The site on thymidylate kinase from Photobacterium mixes acidic and basic side chains with aromatic and aliphatic patches, spread over helices, strands and loops. A binder has to cover the nonpolar surfaces while giving partners to the polar groups it takes away from water.

Target sequence: MVLSECRQLMSQHSFVEARLVHDFLSAGWSIHFIDYEGNDVPLTDTYGIPCSFDSLKQAEDQVNQVGECPVRIDSLFRFAER

Starting antibody Fv: VH: EVQLVQSGPELKKPGASVKVSCKASGYSFTSYYINWVRQAPGQGLEWMGWINTGIGKTTYADDFKGRFVFSLDTSVSTAYLQISSLKAEDTAVYYCERESYDSNWGQGTLVTVSS VL: DIQVTQSPSSLSASVGDRVTITCITSTDVIINLNWYQQKPGKVPKLLISGASNLGPGVPSRFSGSGSGTDFTLTISSLQPEDVATYYCLQSNNDPYTFGQGTKVEIK

Computed backbone of the complex, before any changes:
Amino acid sequence: MVLSECRQLMSQHSFVEARLVHDFLSAGWSIHFIDYEGNDVPLTDTYGIPCSFDSLKQAEDQVNQVGECPVRIDSLFRFAER
Amino acid sequence: EVQLVQSGPELKKPGASVKVSCKASGYSFTSYYINWVRQAPGQGLEWMGWINTGIGKTTYADDFKGRFVFSLDTSVSTAYLQISSLKAEDTAVYYCERESYDSNWGQGTLVTVSS
Amino acid sequence: DIQVTQSPSSLSASVGDRVTITCITSTDVIINLNWYQQKPGKVPKLLISGASNLGPGVPSRFSGSGSGTDFTLTISSLQPEDVATYYCLQSNNDPYTFGQGTKVEIK
């Protein structure tokens, strides 16, 4: 979802957490919002490509700009129990 | 500047209860998980569990299920650890830690349980 | 629960030595492994997050490597202020689990 859609869902209290996920291939960090059903909602550009950040701090700051949602460092294979 | 300031040391008898506070400042309290970590005298670190500060969901390691309760007061940006039915083996320093890229720790709270 | 085994449990080295500490996990934790430093009488401090990401303000002589089950903390040139106990923590699965710690001393 693009930033504006994520902000709208955040304002509706749709997310439990935001995961900062490392991409081994790009050496960057992506943002994945998790909703109450456990669905993974990646932050993307208008073409649906996941946004990539050069550092954890940059990714964390971006989540804070979307809204108040607990941030965690995670991997692609974290178990659903949160 | 991010700070976690914990309540002062406690001296308790077996069977009593204690409530440790962890007051956060310098950031949005509901934007980060709080972990609780125990360190018995001369021993290593032991992860107790976490609390999601946005929704209040908790998880406890097996050794901490039952007598240990995490809670929040978001109006004062404070996390709490309550320990009931205190035992001598609960004597330890208890830390709160903000789970973030730069990991912020409270100063620790010594709880001493002795007859 | 994921078991985390650190080695060695203690070591003594000279200033300037390269120091290596390892953590082995019982299950694949991908890169969800942190390293912490605790100096005597002090609170723990994050050194490395996500296996290899240097924490803010951490000297560049510290580095982390590994993925899966085998992880390494390296101090490229040991300094007097590095006397501490070092812990790894896996955060891939609840409950999170610490290694037992590695005490580092100067000869």
């Amino acid at each position: 979802m693009v930033l504006s859609e994520c902000r709208q869902l955040m304002s509706q209290h749709s997310f439990v957490e935001a995961r900062l996920v490392h991409d081994f291939l790009s050496a960057g960090w992506s943002i994945h919002f998790i909703d109450y059903e456990g669905n993974d909602v990646p932050l993307t550009d208008t073409y649906g490509i996941p946004c990539s950040f050069d550092s954890l701090k940059q990714a964390e700051d971006q989540v804070n700009q979307v809204g108040e949602c607990p941030v965690r460092i995670d991997s692609l294979f974290r178990f659903a129990e949160r | 500047e991010v700070q976690l300031v914990q309540s002062g040391p406690e001296l308790k008898k077996p069977g009593a209860s204690v409530k440790v506070s962890c007051k956060a400042s310098g950031y949005s309290f509901t934007s980060y998980y709080i972990n609780w970590v125990r360190q018995a005298p001369g021993q290593g670190l032991e992860w107790m569990g976490w609390i999601n500060t946005g929704i209040g969901k908790t998880t406890y390691a097996d050794d901490f299920k039952g007598r240990f309760v995490f809670s929040l007061d978001t109006s004062v940006s404070t996390a709490y650890l309550q320990i009931s039915s205190l035992k001598a083996e609960d004597t330890a320093v208890y830390y709160c830690e903000r789970e973030s890229y730069d990991s912020n720790w409270g100063q620790g709270t010594l709880v001493t349980v002795s007859s | 629960d994921i078991q985390v085994t650190q080695s060695p449990s203690s070591l003594s080295a000279s200033v300037g030595d390269r120091v290596t500490i390892t953590c082995i996990t019982s299950t694949d934790v991908i890169i969800n492994l942190n390293w912490y430093q605790q100096k005597p009488g002090k609170v723990p401090k994050l050194l490395i997050s996500g296996a290899s990401n240097l924490g803010p303000g951490v000297p560049s002589r510290f580095s982390g490597s590994g993925s899966g089950t085998d992880f390494t903390l390296t101090i490229s040139s040991l300094q007097p202020e590095d006397v501490a106990t070092y812990y790894c923590l896996q955060s891939n699965n609840d409950p999170y689990t610490f290694g037992q710690g590695t005490k580092v001393e100067i000869k």

All structures and binding outcomes here are predictions from modeled complexes, not measurements. HC and LC mark the antibody's heavy and light chains, each numbered sequentially; residues without a prefix belong to the target. Each trial is compared with the parent, the best design so far.

## Trial 1: CDR-H3

HC Y101V is predicted to be neutral. Like the tyrosine, valine rests against L56, K57 and E60 and keeps a backbone hydrogen bond to E60. It also reaches I73, while HC D102 gains a salt bridge with K57 and HC K57 leaves R82. The aromatic ring seems dispensable in this setting, but the starting design remains the parent.

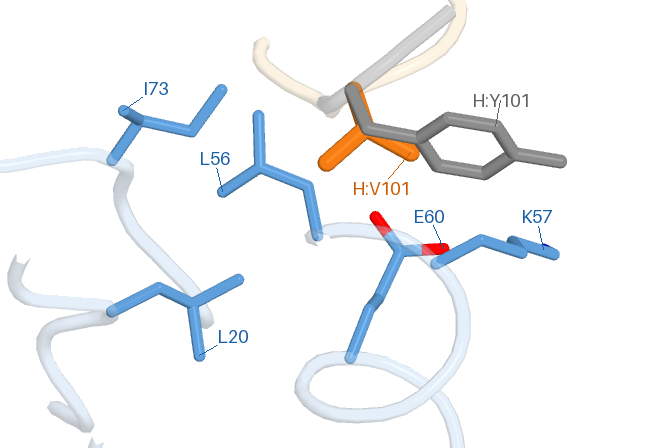
HC Y101V beside L56, K57, E60 and I73, with the old side chain gray, the new one orange and target residues blue. Dashes in these pictures mark polar contacts in a single prediction; a bond that most other predictions lack is treated as absent in the text.

## Trial 2: CDR-H1, H3 and L3

Together, HC S28A + HC S100I + LC D94P are predicted to be deleterious. The variant cannot be placed reliably on the target, so its contacts are unknown. Alanine lacks the hydroxyl that lets HC S28 bond to E68, but blame cannot be assigned among the changes, and all are dropped.

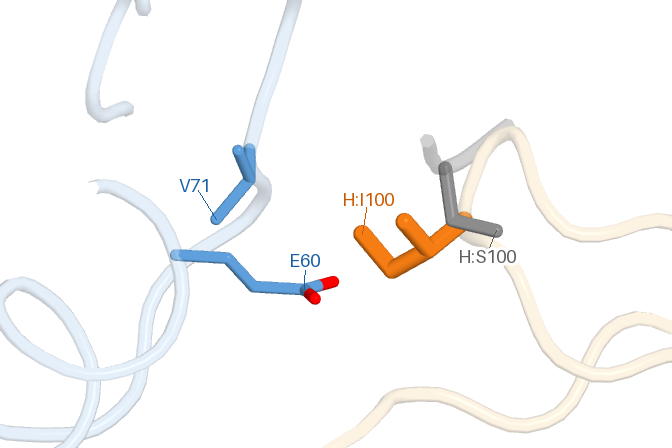
HC S100I with E60 and V71.

## Trial 3: CDR-H2 and L3

The prediction for HC N52H + LC Y96F is beneficial. Histidine preserves the hydrogen bond to the V16 backbone and adds ring contact with P70. Phenylalanine gives up the tyrosine's hydrogen bonds to R72 and R78, while HC E99 settles closer against its salt-bridge partner R72. Better packing may outweigh the losses, which include HC S31's backbone bond to V71. Neither change is tested alone, and both enter the parent.

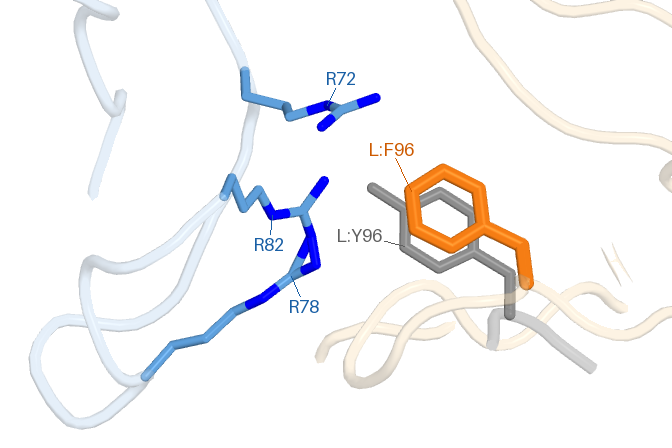
LC Y96F with R72, R78 and R82.

## Trial 4: CDR-H1

HC Y32H is predicted to be strongly beneficial. The tyrosine hydrogen-bonds to E60 and N64 and leans on E60 and V71, whereas histidine only grazes E60, N64 and P70. The gains lie elsewhere: HC H52 meets V16, LC I31 meets W29, and LC N32 bonds to the D74 backbone. A smaller ring may let both chains seat better, even at the cost of local hydrogen bonds. This variant becomes the parent.

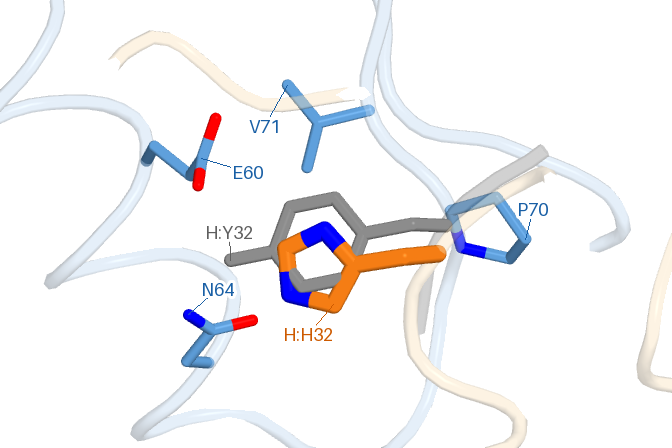
HC Y32H with E60, N64, P70 and V71.

## Trial 5: CDR-L3

LC D94N is predicted to be deleterious. Neither side chain holds a lasting contact with the target, so local contacts do not explain the result. Removing the charge may act indirectly, since HC H52 leaves V16, LC I30 leaves L76, and LC N32 loses its bond to D74. The aspartate stays.

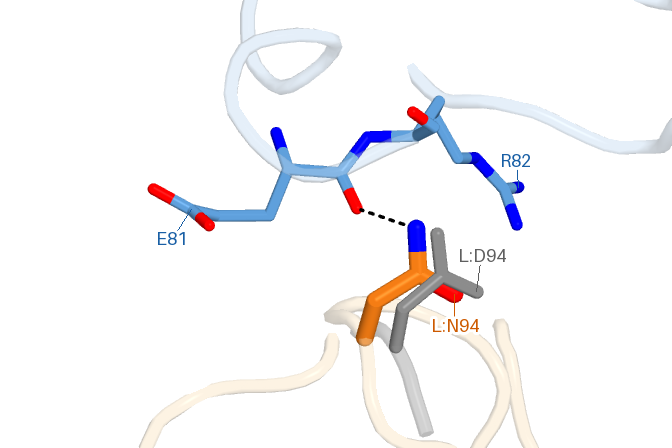
LC D94N with E81 and R82.

## Trial 6: CDR-H3

For HC Y101I, the predicted effect is strongly deleterious. The tyrosine covers L56, K57 and E60, but isoleucine yields no dependable model of the complex. Because valine is tolerated in trial 1, loss of the ring alone is an inadequate explanation. Isoleucine's shape or the altered parent could matter, and tyrosine is retained.

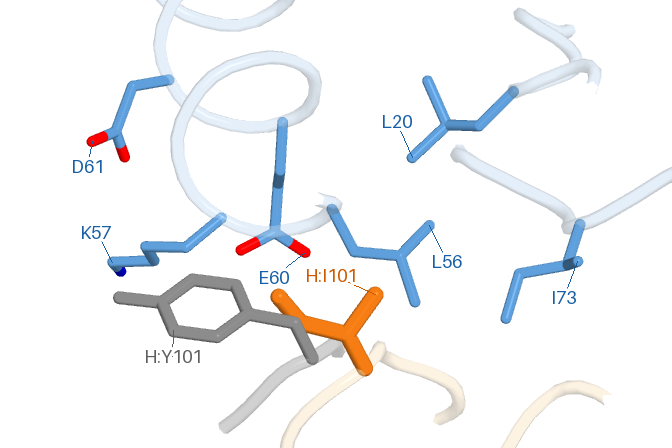
HC Y101I with L56, K57, E60 and I73.

## Trial 7: CDR-L1

Shortening a side chain with LC I31V is predicted to be deleterious. Valine keeps H22 and W29 and picks up F24, but no longer reaches I73. Its neighbor LC I30 trades L76 for F24. In this parent, isoleucine's extra carbon may fill the hydrophobic patch better, and the change is set aside.

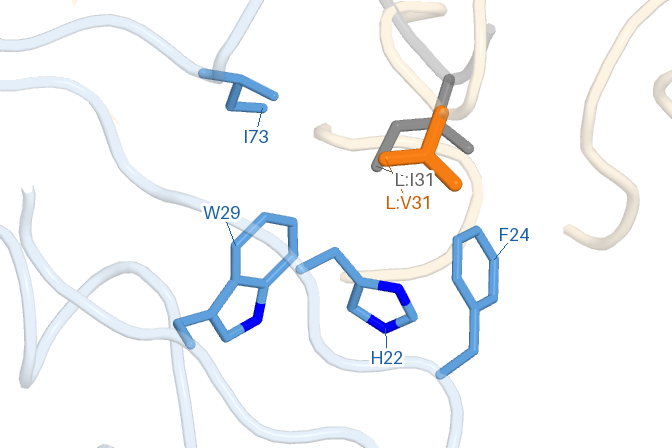
LC I31V with H22, F24, W29 and I73.

## Trial 8: CDR-H2 and L2

HC I55L + LC G50N is predicted to be strongly deleterious. Leucine still lies against Y36. Asparagine contacts W29, which LC I31 loses, while HC H52 and HC E99 lose packing against V16 and R72 respectively. A side chain in place of glycine may crowd the interface, though leucine could also contribute. Neither is kept.

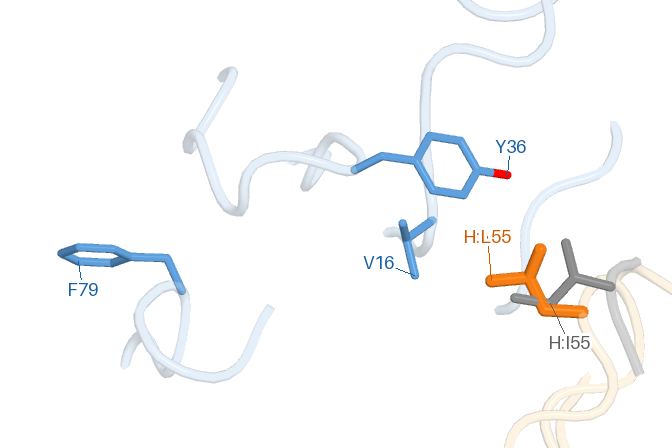
HC I55L with V16, Y36 and F79.

## Trial 9: CDR-H2

On its own, HC I55N is predicted to be deleterious. Nonpolar contact with Y36 becomes a hydrogen bond, and contacts fade between HC H52 and V16, LC I30 and L76, and LC N93 and F77. The new bond probably does not repay the cost of stripping water from an amide and giving up packing. Isoleucine stays.

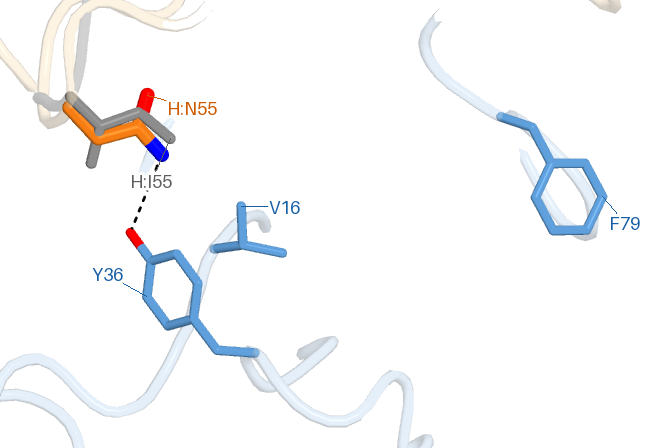
HC I55N with V16, Y36 and F79.

## Trial 10: CDR-L3

The models predict LC N92I to be deleterious. Asparagine only brushes S75, L76 and F77, while isoleucine lies against R78 and bonds to it through its own backbone. However, neighboring LC contacts with D74, L76 and F77 disappear. The branched side chain may disturb the fit along this target loop, and it is not adopted.

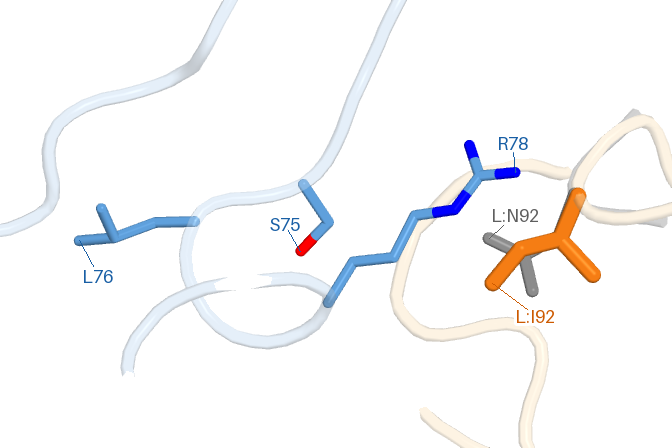
LC N92I with S75, L76 and R78.

## Trial 11: CDR-H1, H3 and L3

HC T30H + HC Y101D + LC D94A is predicted to be strongly deleterious, and no trustworthy binding arrangement emerges. The changes remove the threonine that bonds to E68 and put a carboxylate where tyrosine lies against E60. Charge repulsion is plausible but is not isolated here. The parent stands.

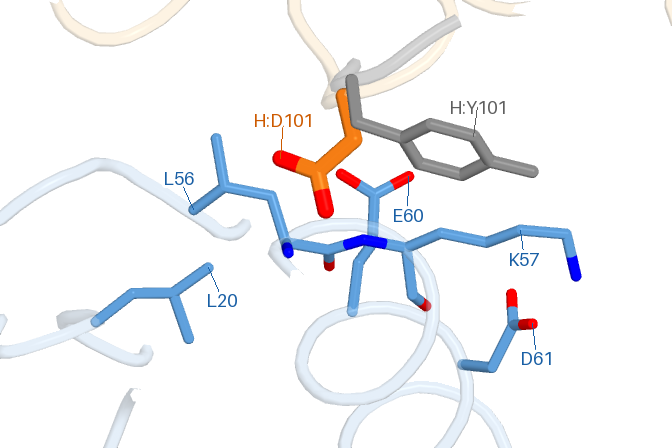
HC Y101D laid onto the parent's pose, with L56, K57, E60 and D61.

## Trial 12: CDR-H2, L1 and L3

In combination, HC G54W + LC I31V + LC N92A are predicted to be beneficial. Tryptophan reaches H13 from a position that had no stable contact, and alanine's backbone hydrogen-bonds to S75. Valine keeps H22 and trades W29 and I73 for F24, where LC I30 and LC S67 join it. LC N32 adds a bond to the I73 backbone.

Since LC I31V alone is unfavorable in this same parent, its companions presumably offset it or alter its fit. Their separate shares are unknown, and all three changes are carried forward.

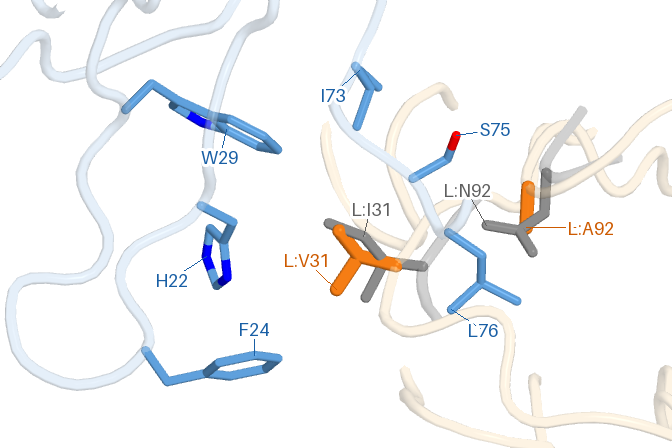
LC I31V + LC N92A with H22, F24, W29, I73, S75 and L76.

## Trial 13: CDR-H1, H2 and L3

A strongly deleterious effect is predicted for HC Y33T + HC I55G + LC N93M. In the parent, HC Y33 bonds to E17 and covers P70 and R72, HC I55 meets Y36 and F79, and LC N93 touches F77. The variant's placement is too uncertain to read. Shrinking both HC side chains may remove too much contact surface, and the set is discarded.

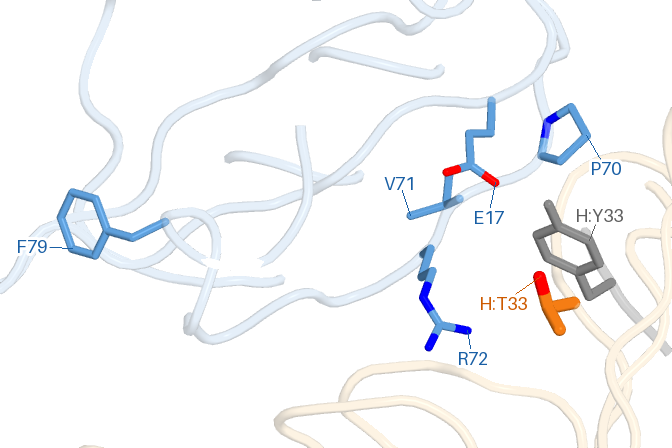
HC Y33T with E17, P70, V71, R72 and F79.

## Trial 14: CDR-H2 and L3

HC K57H + LC S91A + LC A92E is predicted to be strongly deleterious. Histidine loses the lysine's contact with F79, and LC A91 loses the serine's faint touch on S75. Glutamate forfeits the backbone bond to S75 and brings negative charge near D74, to which LC N32 no longer bonds. Repulsion probably contributes, although the changes cannot be separated. None is kept.

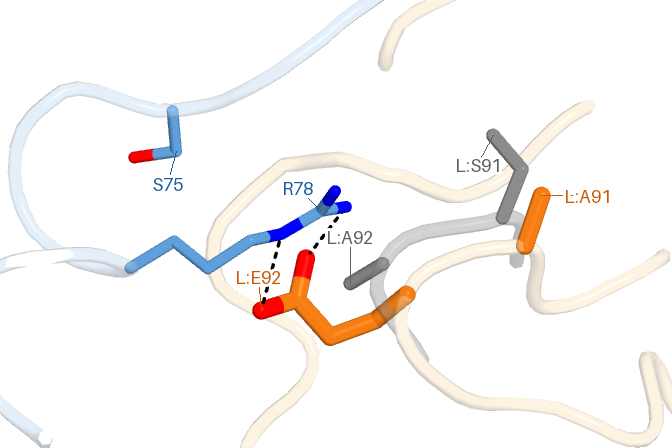
LC S91A + LC A92E with S75 and R78.

## Trial 15: CDR-H3

The single change HC S100N is predicted to be strongly deleterious. Serine hydrogen-bonds to E60, whereas asparagine finds no lasting partner. HC contacts with V16 and F79 and the bond from HC T30 to E68 also go, despite some gains elsewhere. The position seems to suit a compact hydroxyl, so serine remains.

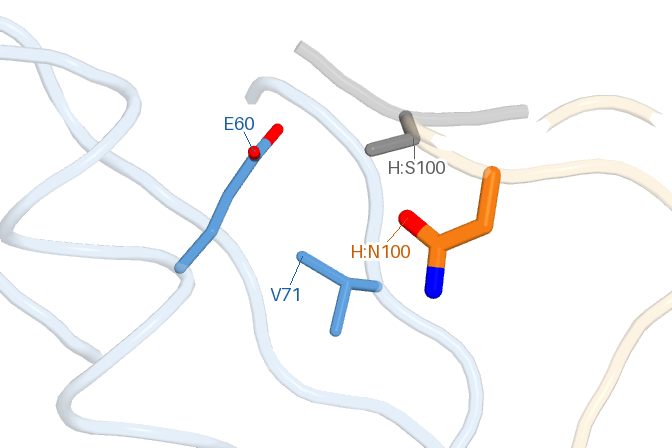
HC S100N with E60 and V71.

## Trial 16: CDR-H1

HC I34M is predicted to be neutral. Neither residue engages the target, and although HC H52 loses its packing against V16, that loss alone appears tolerable. The parent is unchanged.

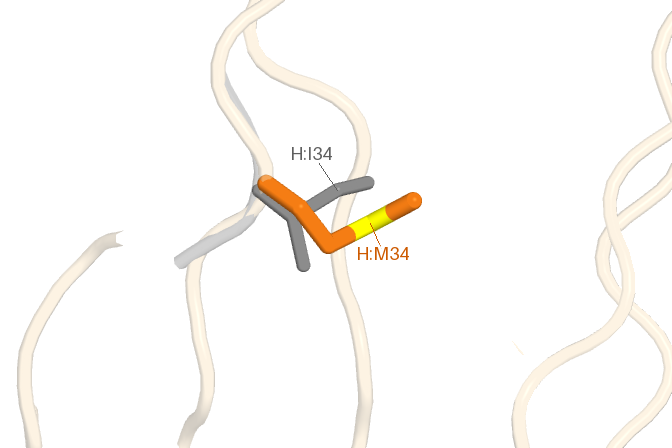
HC I34M, with no target residue close enough to be drawn.

## The resulting design

The best design comes from trial 12 and carries HC Y32H + HC N52H + HC G54W + LC I31V + LC N92A + LC Y96F. Its interface is modeled with confidence, and it is predicted to bind far better than the starting design.

Final Fv: VH: EVQLVQSGPELKKPGASVKVSCKASGYSFTSHYINWVRQAPGQGLEWMGWIHTWIGKTTYADDFKGRFVFSLDTSVSTAYLQISSLKAEDTAVYYCERESYDSNWGQGTLVTVSS VL: DIQVTQSPSSLSASVGDRVTITCITSTDVIVNLNWYQQKPGKVPKLLISGASNLGPGVPSRFSGSGSGTDFTLTISSLQPEDVATYYCLQSANDPFTFGQGTKVEIK

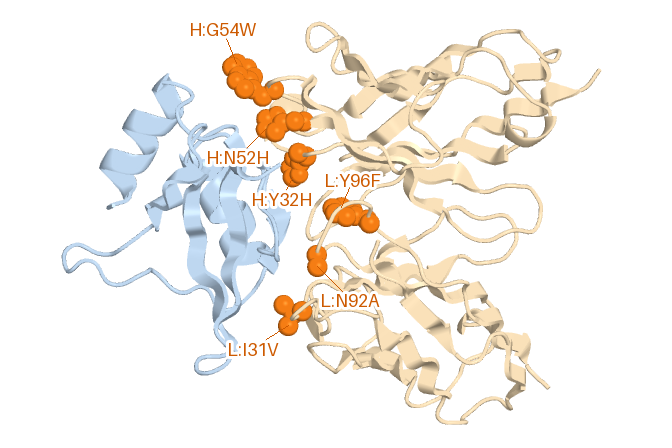
The whole final complex, with the target pale blue, the binder pale orange and side chains that differ from the start as orange spheres.

## What this target wants

The predictions favor small hydroxyl side chains facing the acids: HC S28 and HC T30 at E68, and HC S100 at E60. Aromatic rings cover the neighboring surface, with HC Y33 on E17, P70 and R72, HC W50 on R72 and F79, HC H52 on V16, P70 and F79, HC W54 on H13, and HC Y101 on L56, K57 and E60. HC E99 supplies the countercharge for R72, beside LC F96. Nonpolar HC I55 suits Y36 and F79, while LC I30 and LC V31 cover the patch at F24 and H22. LC N32 and the backbone of small LC A92 hydrogen-bond along I73 to S75.

Among single changes, the clearest predicted gain is histidine in place of tyrosine at HC 32. The models disfavor asparagine at HC 55, HC 100 and LC 94, isoleucine at HC 101 and LC 92, and LC I31V without its companions. Combined changes also caution, less directly, against acids near E60 or D74. Overall, the predictions favor a good fit across both chains over an extra local hydrogen bond.